# Shaping a nanobody against the sulfurtransferase TusA

The target, sulfurtransferase TusA from Actinomycetes: MTGPDEVTRPAAPTAPAEVLDCRGQRCPLPVIGLARRLPELPVGAVLRVLADDPAAAVDIPAWCRMRGQEFVAAHSEGPGYEVRRTH

The starting nanobody, numbered sequentially rather than by an antibody scheme: EVQVVESGGGLVQPGGSLRLSCAASGFTSTSEWSFIAWYRQAPGNQHERVAIIFKNGMIAYPDSVKGRFTISRDNAKNTGYLQMNSLKSEDTAVYYCARAVVDEDPLKTYEYWGQGTQVTVSS

Computed backbone of the complex, before any changes:
């Protein structure tokens, strides 16, 4: 039986597979970019979306709920939102 | 040529309701990401996006209006609507409708705005 450390740790915030830079764009443009790019990544991959429009904090989680994707994090020190492709 | 026209604004007492309409002509888009959005701006304030609806059915509202405002669209009439209930004095603003043509590249989205319709909530 393998040790539990590889299986039991929450998925560490791995470096995202890609960063999508949408800074300077008005919402909803960042969520449209997210929706087009995420299916191009492997299932399980994390996409970090950079967006500075405050509406992104509403739109990106709403999109994740609509599409059944995982909203991983919003980084408080920067304009990043991390979304994991689950399917 | 795309034209966007808002209507339905006016003077209303607190607690009242208004329904705004956003009609477009010359506007065609097949993208599921085309959208209708409502913004408002009061004097001295930044624009606030108060509702958005995409052709694919995604809808979003900020907390300031959630539960009171409802956005909808009638694709056959190329028209969007904003039902505003339980209006408060802080809802007083010029309301603008924005429509978008979304390119195959989402970074090449063209937004079209109307001239705005005044909503005043005052006793």
């Amino acid at each position: 039986m393998t040790g539990p450390d590889e299986v039991t740790r929450p998925a560490a915030p791995t470096a995202p597979a890609e960063v999508l830079d949408c800074r300077g764009q008005r919402c909803p443009l960042p969520v449209i970019g997210l929706a087009r790019r995420l299916p191009e990544l492997p299932v399980g991959a994390v996409l970090r979306v950079l967006a500075d429009d405050p509406a992104a904090a509403v739109d990106i989680p709403a999109w994740c709920r609509m599409r059944g994707q995982e909203f991983v994090a919003a980084h408080s020190e920067g304009p990043g939102y991390e979304v994991r492709r689950t399917h | 040529e795309v034209q966007v026209v808002e209507s339905g604004g006016g003077l209303v007492q607190p607690g009242g309701s208004l329904r705004l309409s956003c009609a477009a002509s010359g506007f065609t888009s097949t993208s599921e990401w085309s959208f209708i959005a409502w913004y408002r701006q009061a004097p001295g304030n930044q624009h606030e996006r108060v509702a958005i609806i995409f052709k694919n059915g995604m809808i979003a509202y900020p907390d300031s209006v959630k539960g009171r405002f409802t956005i909808s669209r009638d694709n056959a009439k190329n028209t969007g609507y904003l039902q505003m209930n339980s209006l408060k004095s802080e809802d007083t603003a010029v309301y603008y409708c924005a429509r978008a043509v979304v390119d195959e590249d989402p970074l090449k989205t063209y937004e079209y705005w109307g001239q705005g319709t005044q909503v005043t909530v005052s006793s």

All structures and binding outcomes described here were predicted by computation, not measured.

## Around target P28 and L29

Trial 1 made the change F54L in the binder's CDR2. Set against the starting design, this variant was a stronger predicted binder. Leucine lay against target P28 as phenylalanine had, so that contact apparently needed no aromatic ring. Elsewhere, binder E111 gained a salt bridge with target R26, which may explain the benefit. The variant became the running best.

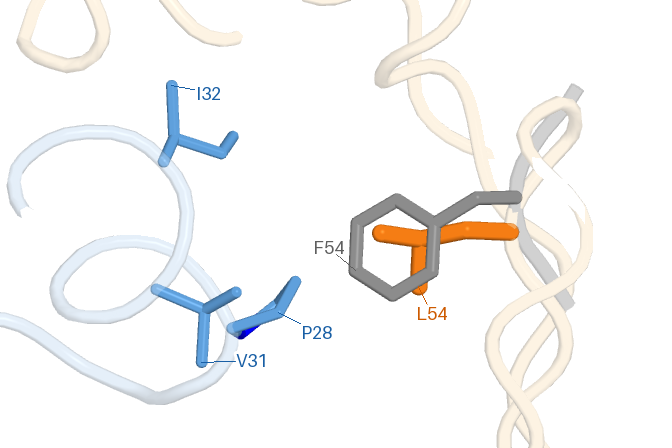
F54L beside target P28, V31 and I32, with the old side chain gray, the new one orange and target residues blue. Dashes in these pictures mark polar contacts in a single prediction; only those that persist from model to model count as bonds in the text.

Trial 2 combined A100G and T109I in CDR3, and the pair was predicted to be a large improvement. Position 100 made no steady contact before or after. T109 had only grazed target L29, whereas I109 packed against both P28 and L29, a nonpolar surface that plausibly suited isoleucine better. Binder W33 added packing with target V31 and W63, and binder E104 formed a salt bridge with target R36, although binder I52 left P28. Both changes were carried forward, and their separate contributions remained unknown.

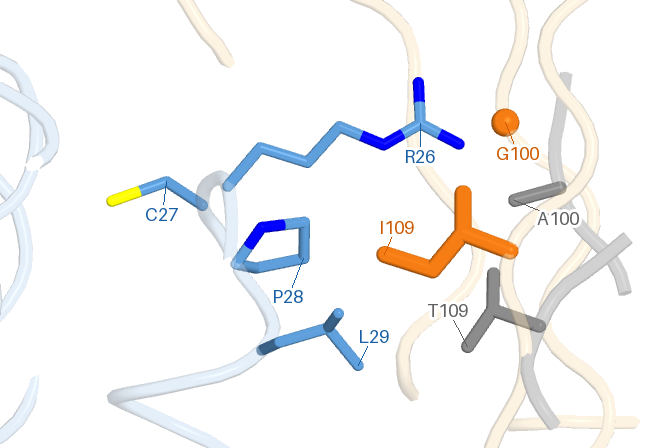
T109I and A100G, with target R26, C27, P28 and L29.

## The CDR2 and CDR3 contact patches

Trial 3 introduced M58I in CDR2. The variant's modelled grip on the target was far looser than before. Methionine had reached target D59, A62, W63 and M66 along a helix, but isoleucine touched only W63 and M66. Binder E32 also lost its salt bridge with target R67, and binder N56 its contact with target M66. A long, flexible side chain probably followed this helix better than a branched one, and M58 stayed.

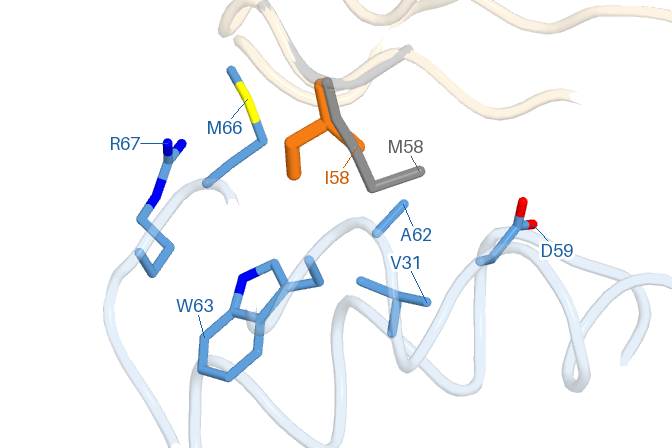
M58I among target V31, D59, A62, W63, M66 and R67.

In trial 4, with I109W applied in CDR3, predicted binding was greatly reduced. Tryptophan kept the contact with target L29 but not P28. Binder L107 came away from L29, and the salt bridge from binder E104 to target R36 disappeared. The bulky ring may have displaced the surrounding loop, and the change was dropped.

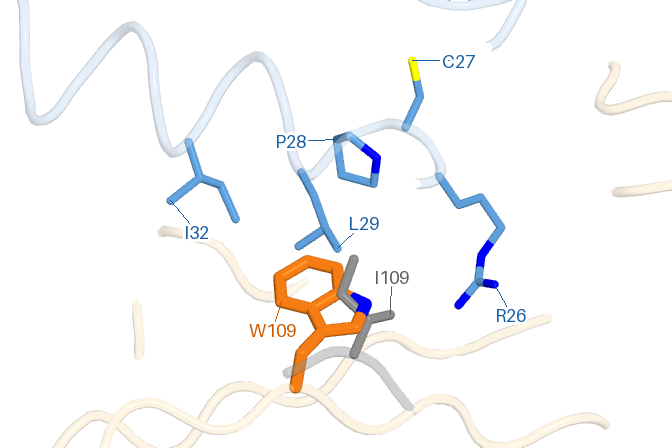
I109W near target R26, P28, L29 and I32.

Trial 5 paired F35T in CDR1 with N56F in CDR2, and the variant showed much poorer predicted binding. In the running best, binder F35 rested on target P28 and binder N56 on target M66. The variant could not be placed reliably on the target, so there were no new contacts to explain the loss. Neither change was kept.

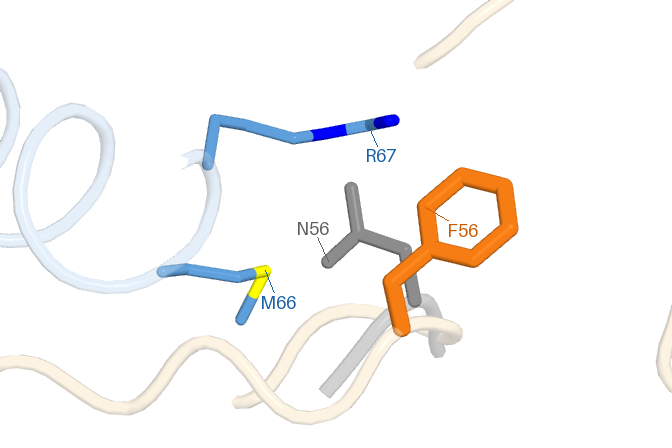
N56F with target M66 and R67.

Trial 6 made L107I and I109H in CDR3. Set against the running best, the variant was a weaker predicted binder and was discarded. Residue 107 moved from target L29 and I32 to R36, while the more polar histidine at 109 held L29 but lost P28. Binder D105 gained a salt bridge with target R36, but binder E104 lost its backbone hydrogen bond there, among other rearrangements. Poorer coverage of the nonpolar patch was a possible cause, attributable to either change.

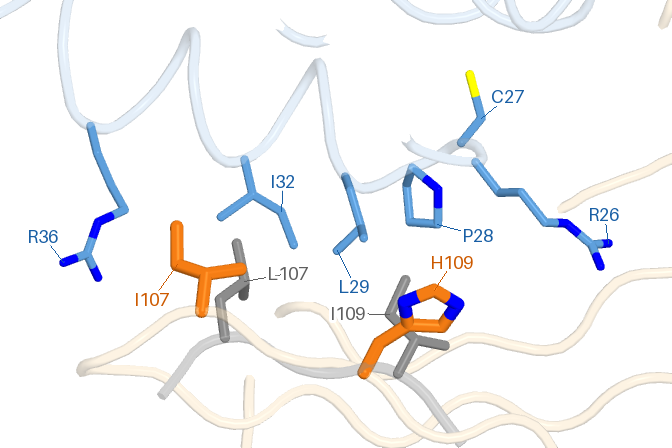
I109H and L107I, with target P28, L29, I32 and R36.

## The edges of the interface

Trial 7 joined E32Y in CDR1 to G57F in CDR2, and the computed result was a wash. Tyrosine gave up the salt bridge that binder E32 had made with target R67. Phenylalanine packed against that arginine, where glycine had merely brushed target M66. Binder I52 and L54 gained packing, while binder W33 and N56 lost some. The gains and losses may have cancelled, and the running best stood.

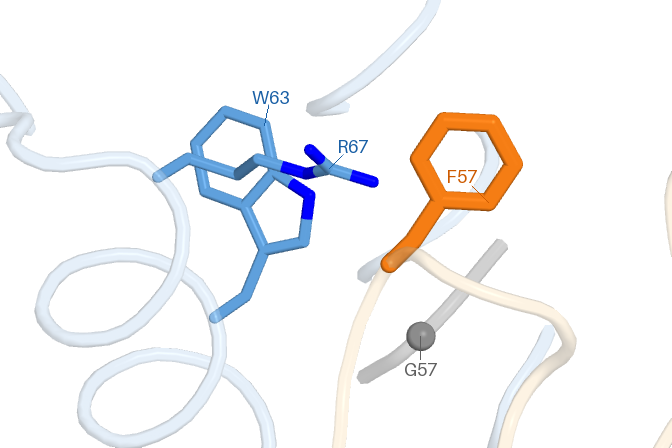
G57F near target W63 and R67, with the old binder laid onto the new pose.

Trial 8 introduced P106R in CDR3, and the variant's predicted grip was tighter than before. Neither proline nor arginine touched the target steadily. Binder I109 gained contact with target R26, while binder E32, N56 and L107 lost contacts with target R67, M66 and I32, respectively. These contacts did not explain the gain, though removing proline might have let the loop settle differently. P106R joined the running best.

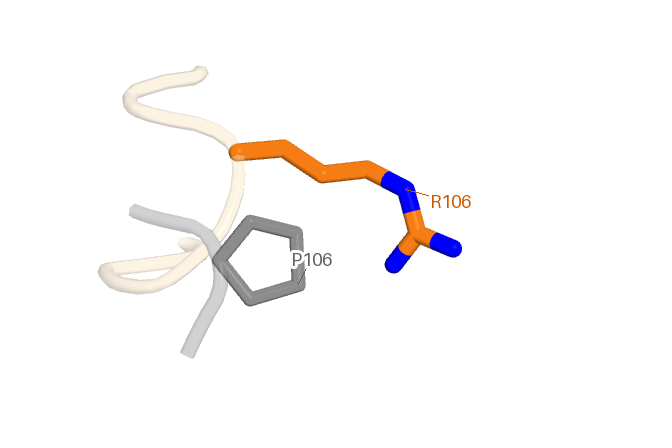
P106R, with no target residue close enough to be drawn.

## Near target V58 and D59

In trial 9, with I52R in CDR2 and I109M in CDR3, modelled binding was sharply reduced. Binder I52 had scarcely reached target D59, and R52 formed a salt bridge with it. However, the binder's framework residue R49 switched from target D59 to D53, so one arginine simply replaced another at D59. Meanwhile, M109 kept target R26 but lost L29, and binder E104 lost its bridge to target R36. These losses may have outweighed the new contacts, and the pair was rejected.

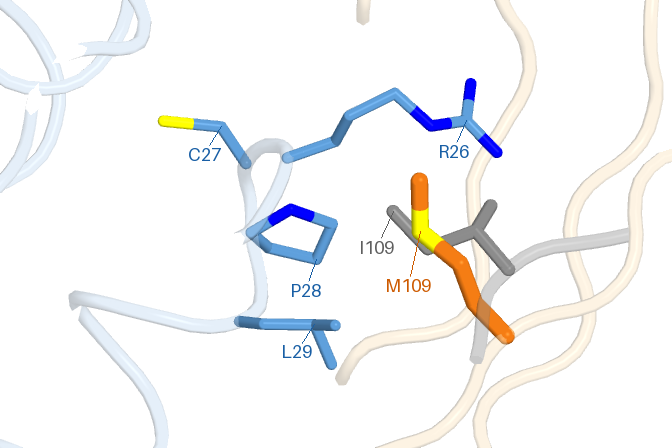
I109M alongside target R26, C27, P28 and L29.

Trial 10 combined N56S and A60K in CDR2, and the variant showed far poorer computed binding. Binder N56 had been in only marginal contact with target M66, whereas binder A60 sat against target V58. No dependable pose emerged for the variant. Lysine might have been too large for the alanine's place, but that remained a guess. Both changes were set aside.

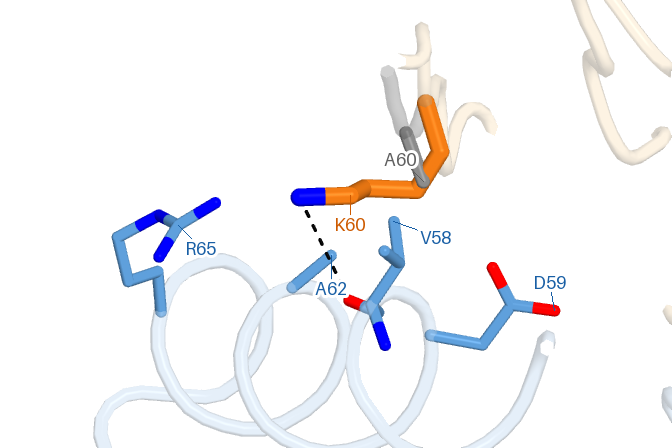
A60K with target V58, D59, A62 and R65.

## Target P28 and the W63 helix

Trial 11 made F35R in CDR1 and L107I in CDR3. Compared with the running best, this was a much weaker predicted binder, and it was not retained. Binder F35 had covered target P28 and binder L107 had met target L29, but the variant's position on the target was too uncertain to read. A charged group would plausibly suit the proline surface poorly, although L107I could also have contributed.

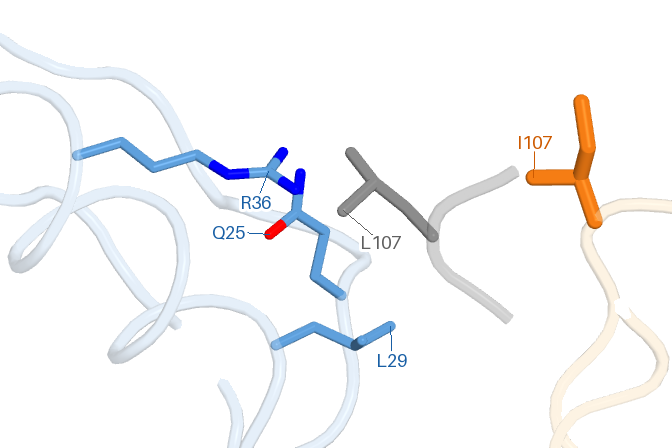
L107I near target Q25, L29 and R36, with the variant laid onto the earlier design's pose.

Trial 12 tested F35W alone, which was predicted to be a large setback. Tryptophan still lay against target P28, and binder V102 even gained contact with target I32, so the contacts did not account for the result. This isolated change suggested that being aromatic was not enough at binder position 35, and that ring size or shape mattered. F35 was retained.

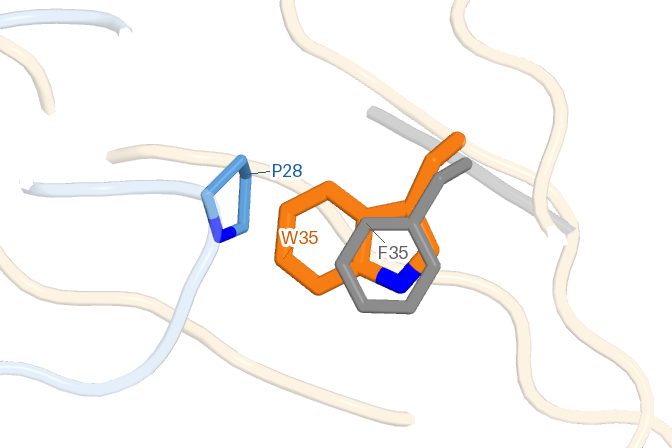
F35W beside target P28.

Trial 13 paired M58V in CDR2 with E111Y in CDR3. The variant's expected grip was looser than before. Valine kept target A62, W63 and M66 but did not reach D59. Tyrosine packed against target R26, replacing the glutamate's salt bridge. Either the shorter reach or the lost charge pairing could have been responsible, and the running best was unchanged.

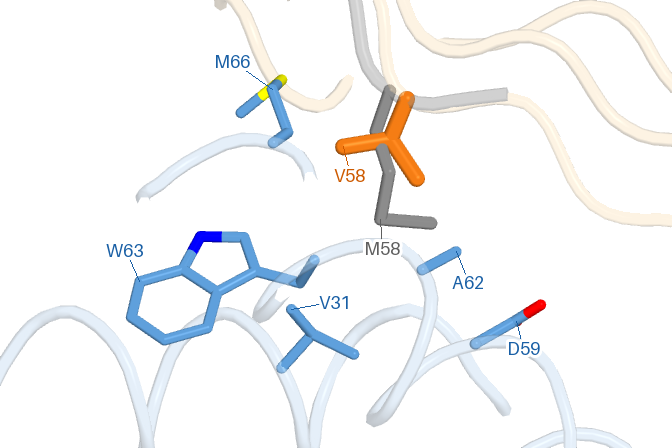
M58V among target V31, D59, A62, W63 and M66.

In trial 14, with F35N in CDR1 and N56S in CDR2, predicted binding fell steeply. Binder residue 35 lost target P28, residue 56 lost its faint touch on target M66, and neither found a steady partner. The pose shifted, and binder W33 came away from target V31, I32 and A35. Together with the other replacements of F35, this suggested that phenylalanine helped seat CDR1, though N56S was never tested alone. The pair was dropped.

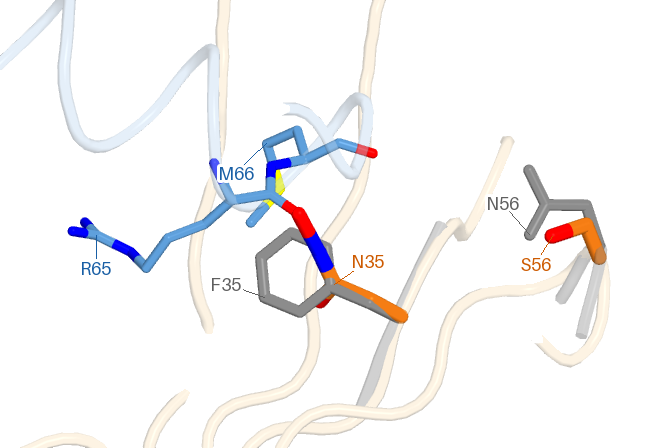
F35N and N56S, with target R65 and M66 and the old binder laid onto the new pose.

Trial 15 introduced M58T by itself, and the variant showed poorer predicted binding. Threonine touched target A62 and W63 but lost D59 and M66. Like isoleucine and valine, it is shorter than methionine and branches next to the backbone, and all three replacements lost D59. The shared problem was therefore probably reach or shape, and M58 remained.

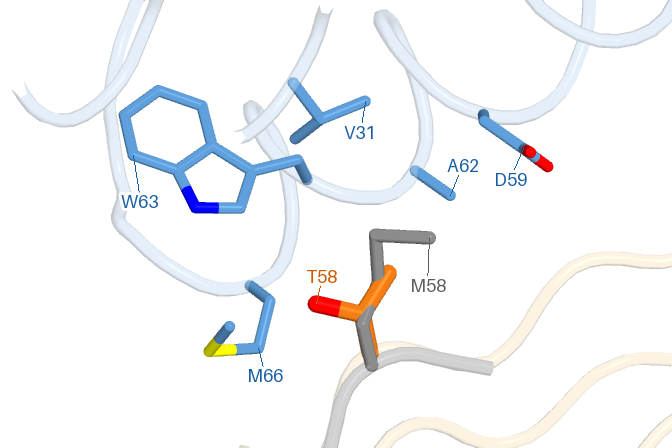
M58T with target V31, D59, A62, W63 and M66.

## CDR3 beside target L29

Trial 16 made L107F in CDR3. Set against the running best, the variant was predicted to be a roughly equivalent binder. Leucine had contacted target L29, and phenylalanine extended across Q25, L29 and I32. The site seemed to have room for a larger nonpolar group, but the wider contact brought no clear advantage, and L107 was kept.

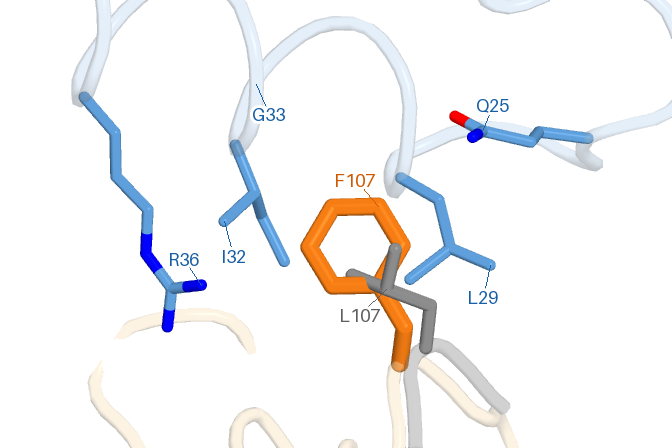
L107F near target Q25, L29, I32, G33 and R36.

## The interface as a whole

The overall best was the design from trial 8, carrying F54L, A100G, P106R and T109I. It was predicted to bind far better than the starting nanobody, with a confidently modelled interface.

Its sequence: EVQVVESGGGLVQPGGSLRLSCAASGFTSTSEWSFIAWYRQAPGNQHERVAIILKNGMIAYPDSVKGRFTISRDNAKNTGYLQMNSLKSEDTAVYYCARGVVDEDRLKIYEYWGQGTQVTVSS

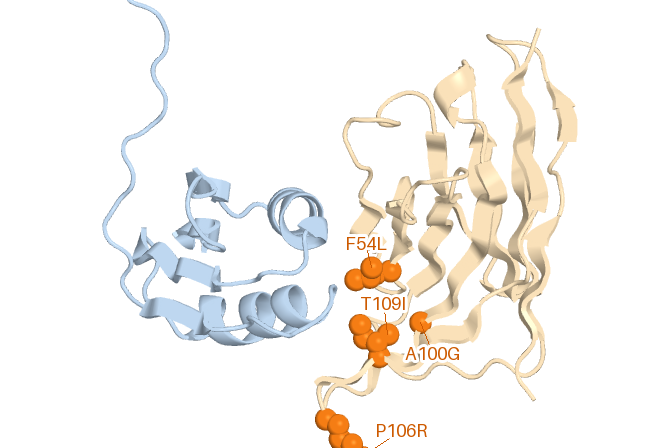
The final complex, with the target pale blue, the binder pale orange and side chains that differ from the start as orange spheres.

The predictions favored a nonpolar core of well-fitted side chains. In CDR1, tryptophan at 33 covered target V31, I32, A35 and W63, and phenylalanine at 35 covered target P28. In CDR2, a long, unbranched methionine at 58 spanned target D59, A62, W63 and M66, while a small alanine at 60 met target V58. In CDR3, isoleucine at 109 lay against target R26 and L29, and either leucine or phenylalanine served at 107, also against L29.

Around that core, the favored design paired opposite charges: binder R49 with target D59, binder E104 with target R36, and binder E111 with target R26. Binder W33, R49 and E104 were never changed, so their importance was inferred from contacts alone.

The predictions argued against replacing binder F35, even with tryptophan, against shorter, branched side chains at 58, and against a bulky ring at 109. Less directly, because they came in paired changes, they disfavored histidine or methionine at 109 and long, positive side chains at 52 and 60. Overall, they favored preserving the close packing and existing salt bridges over simply adding contacts.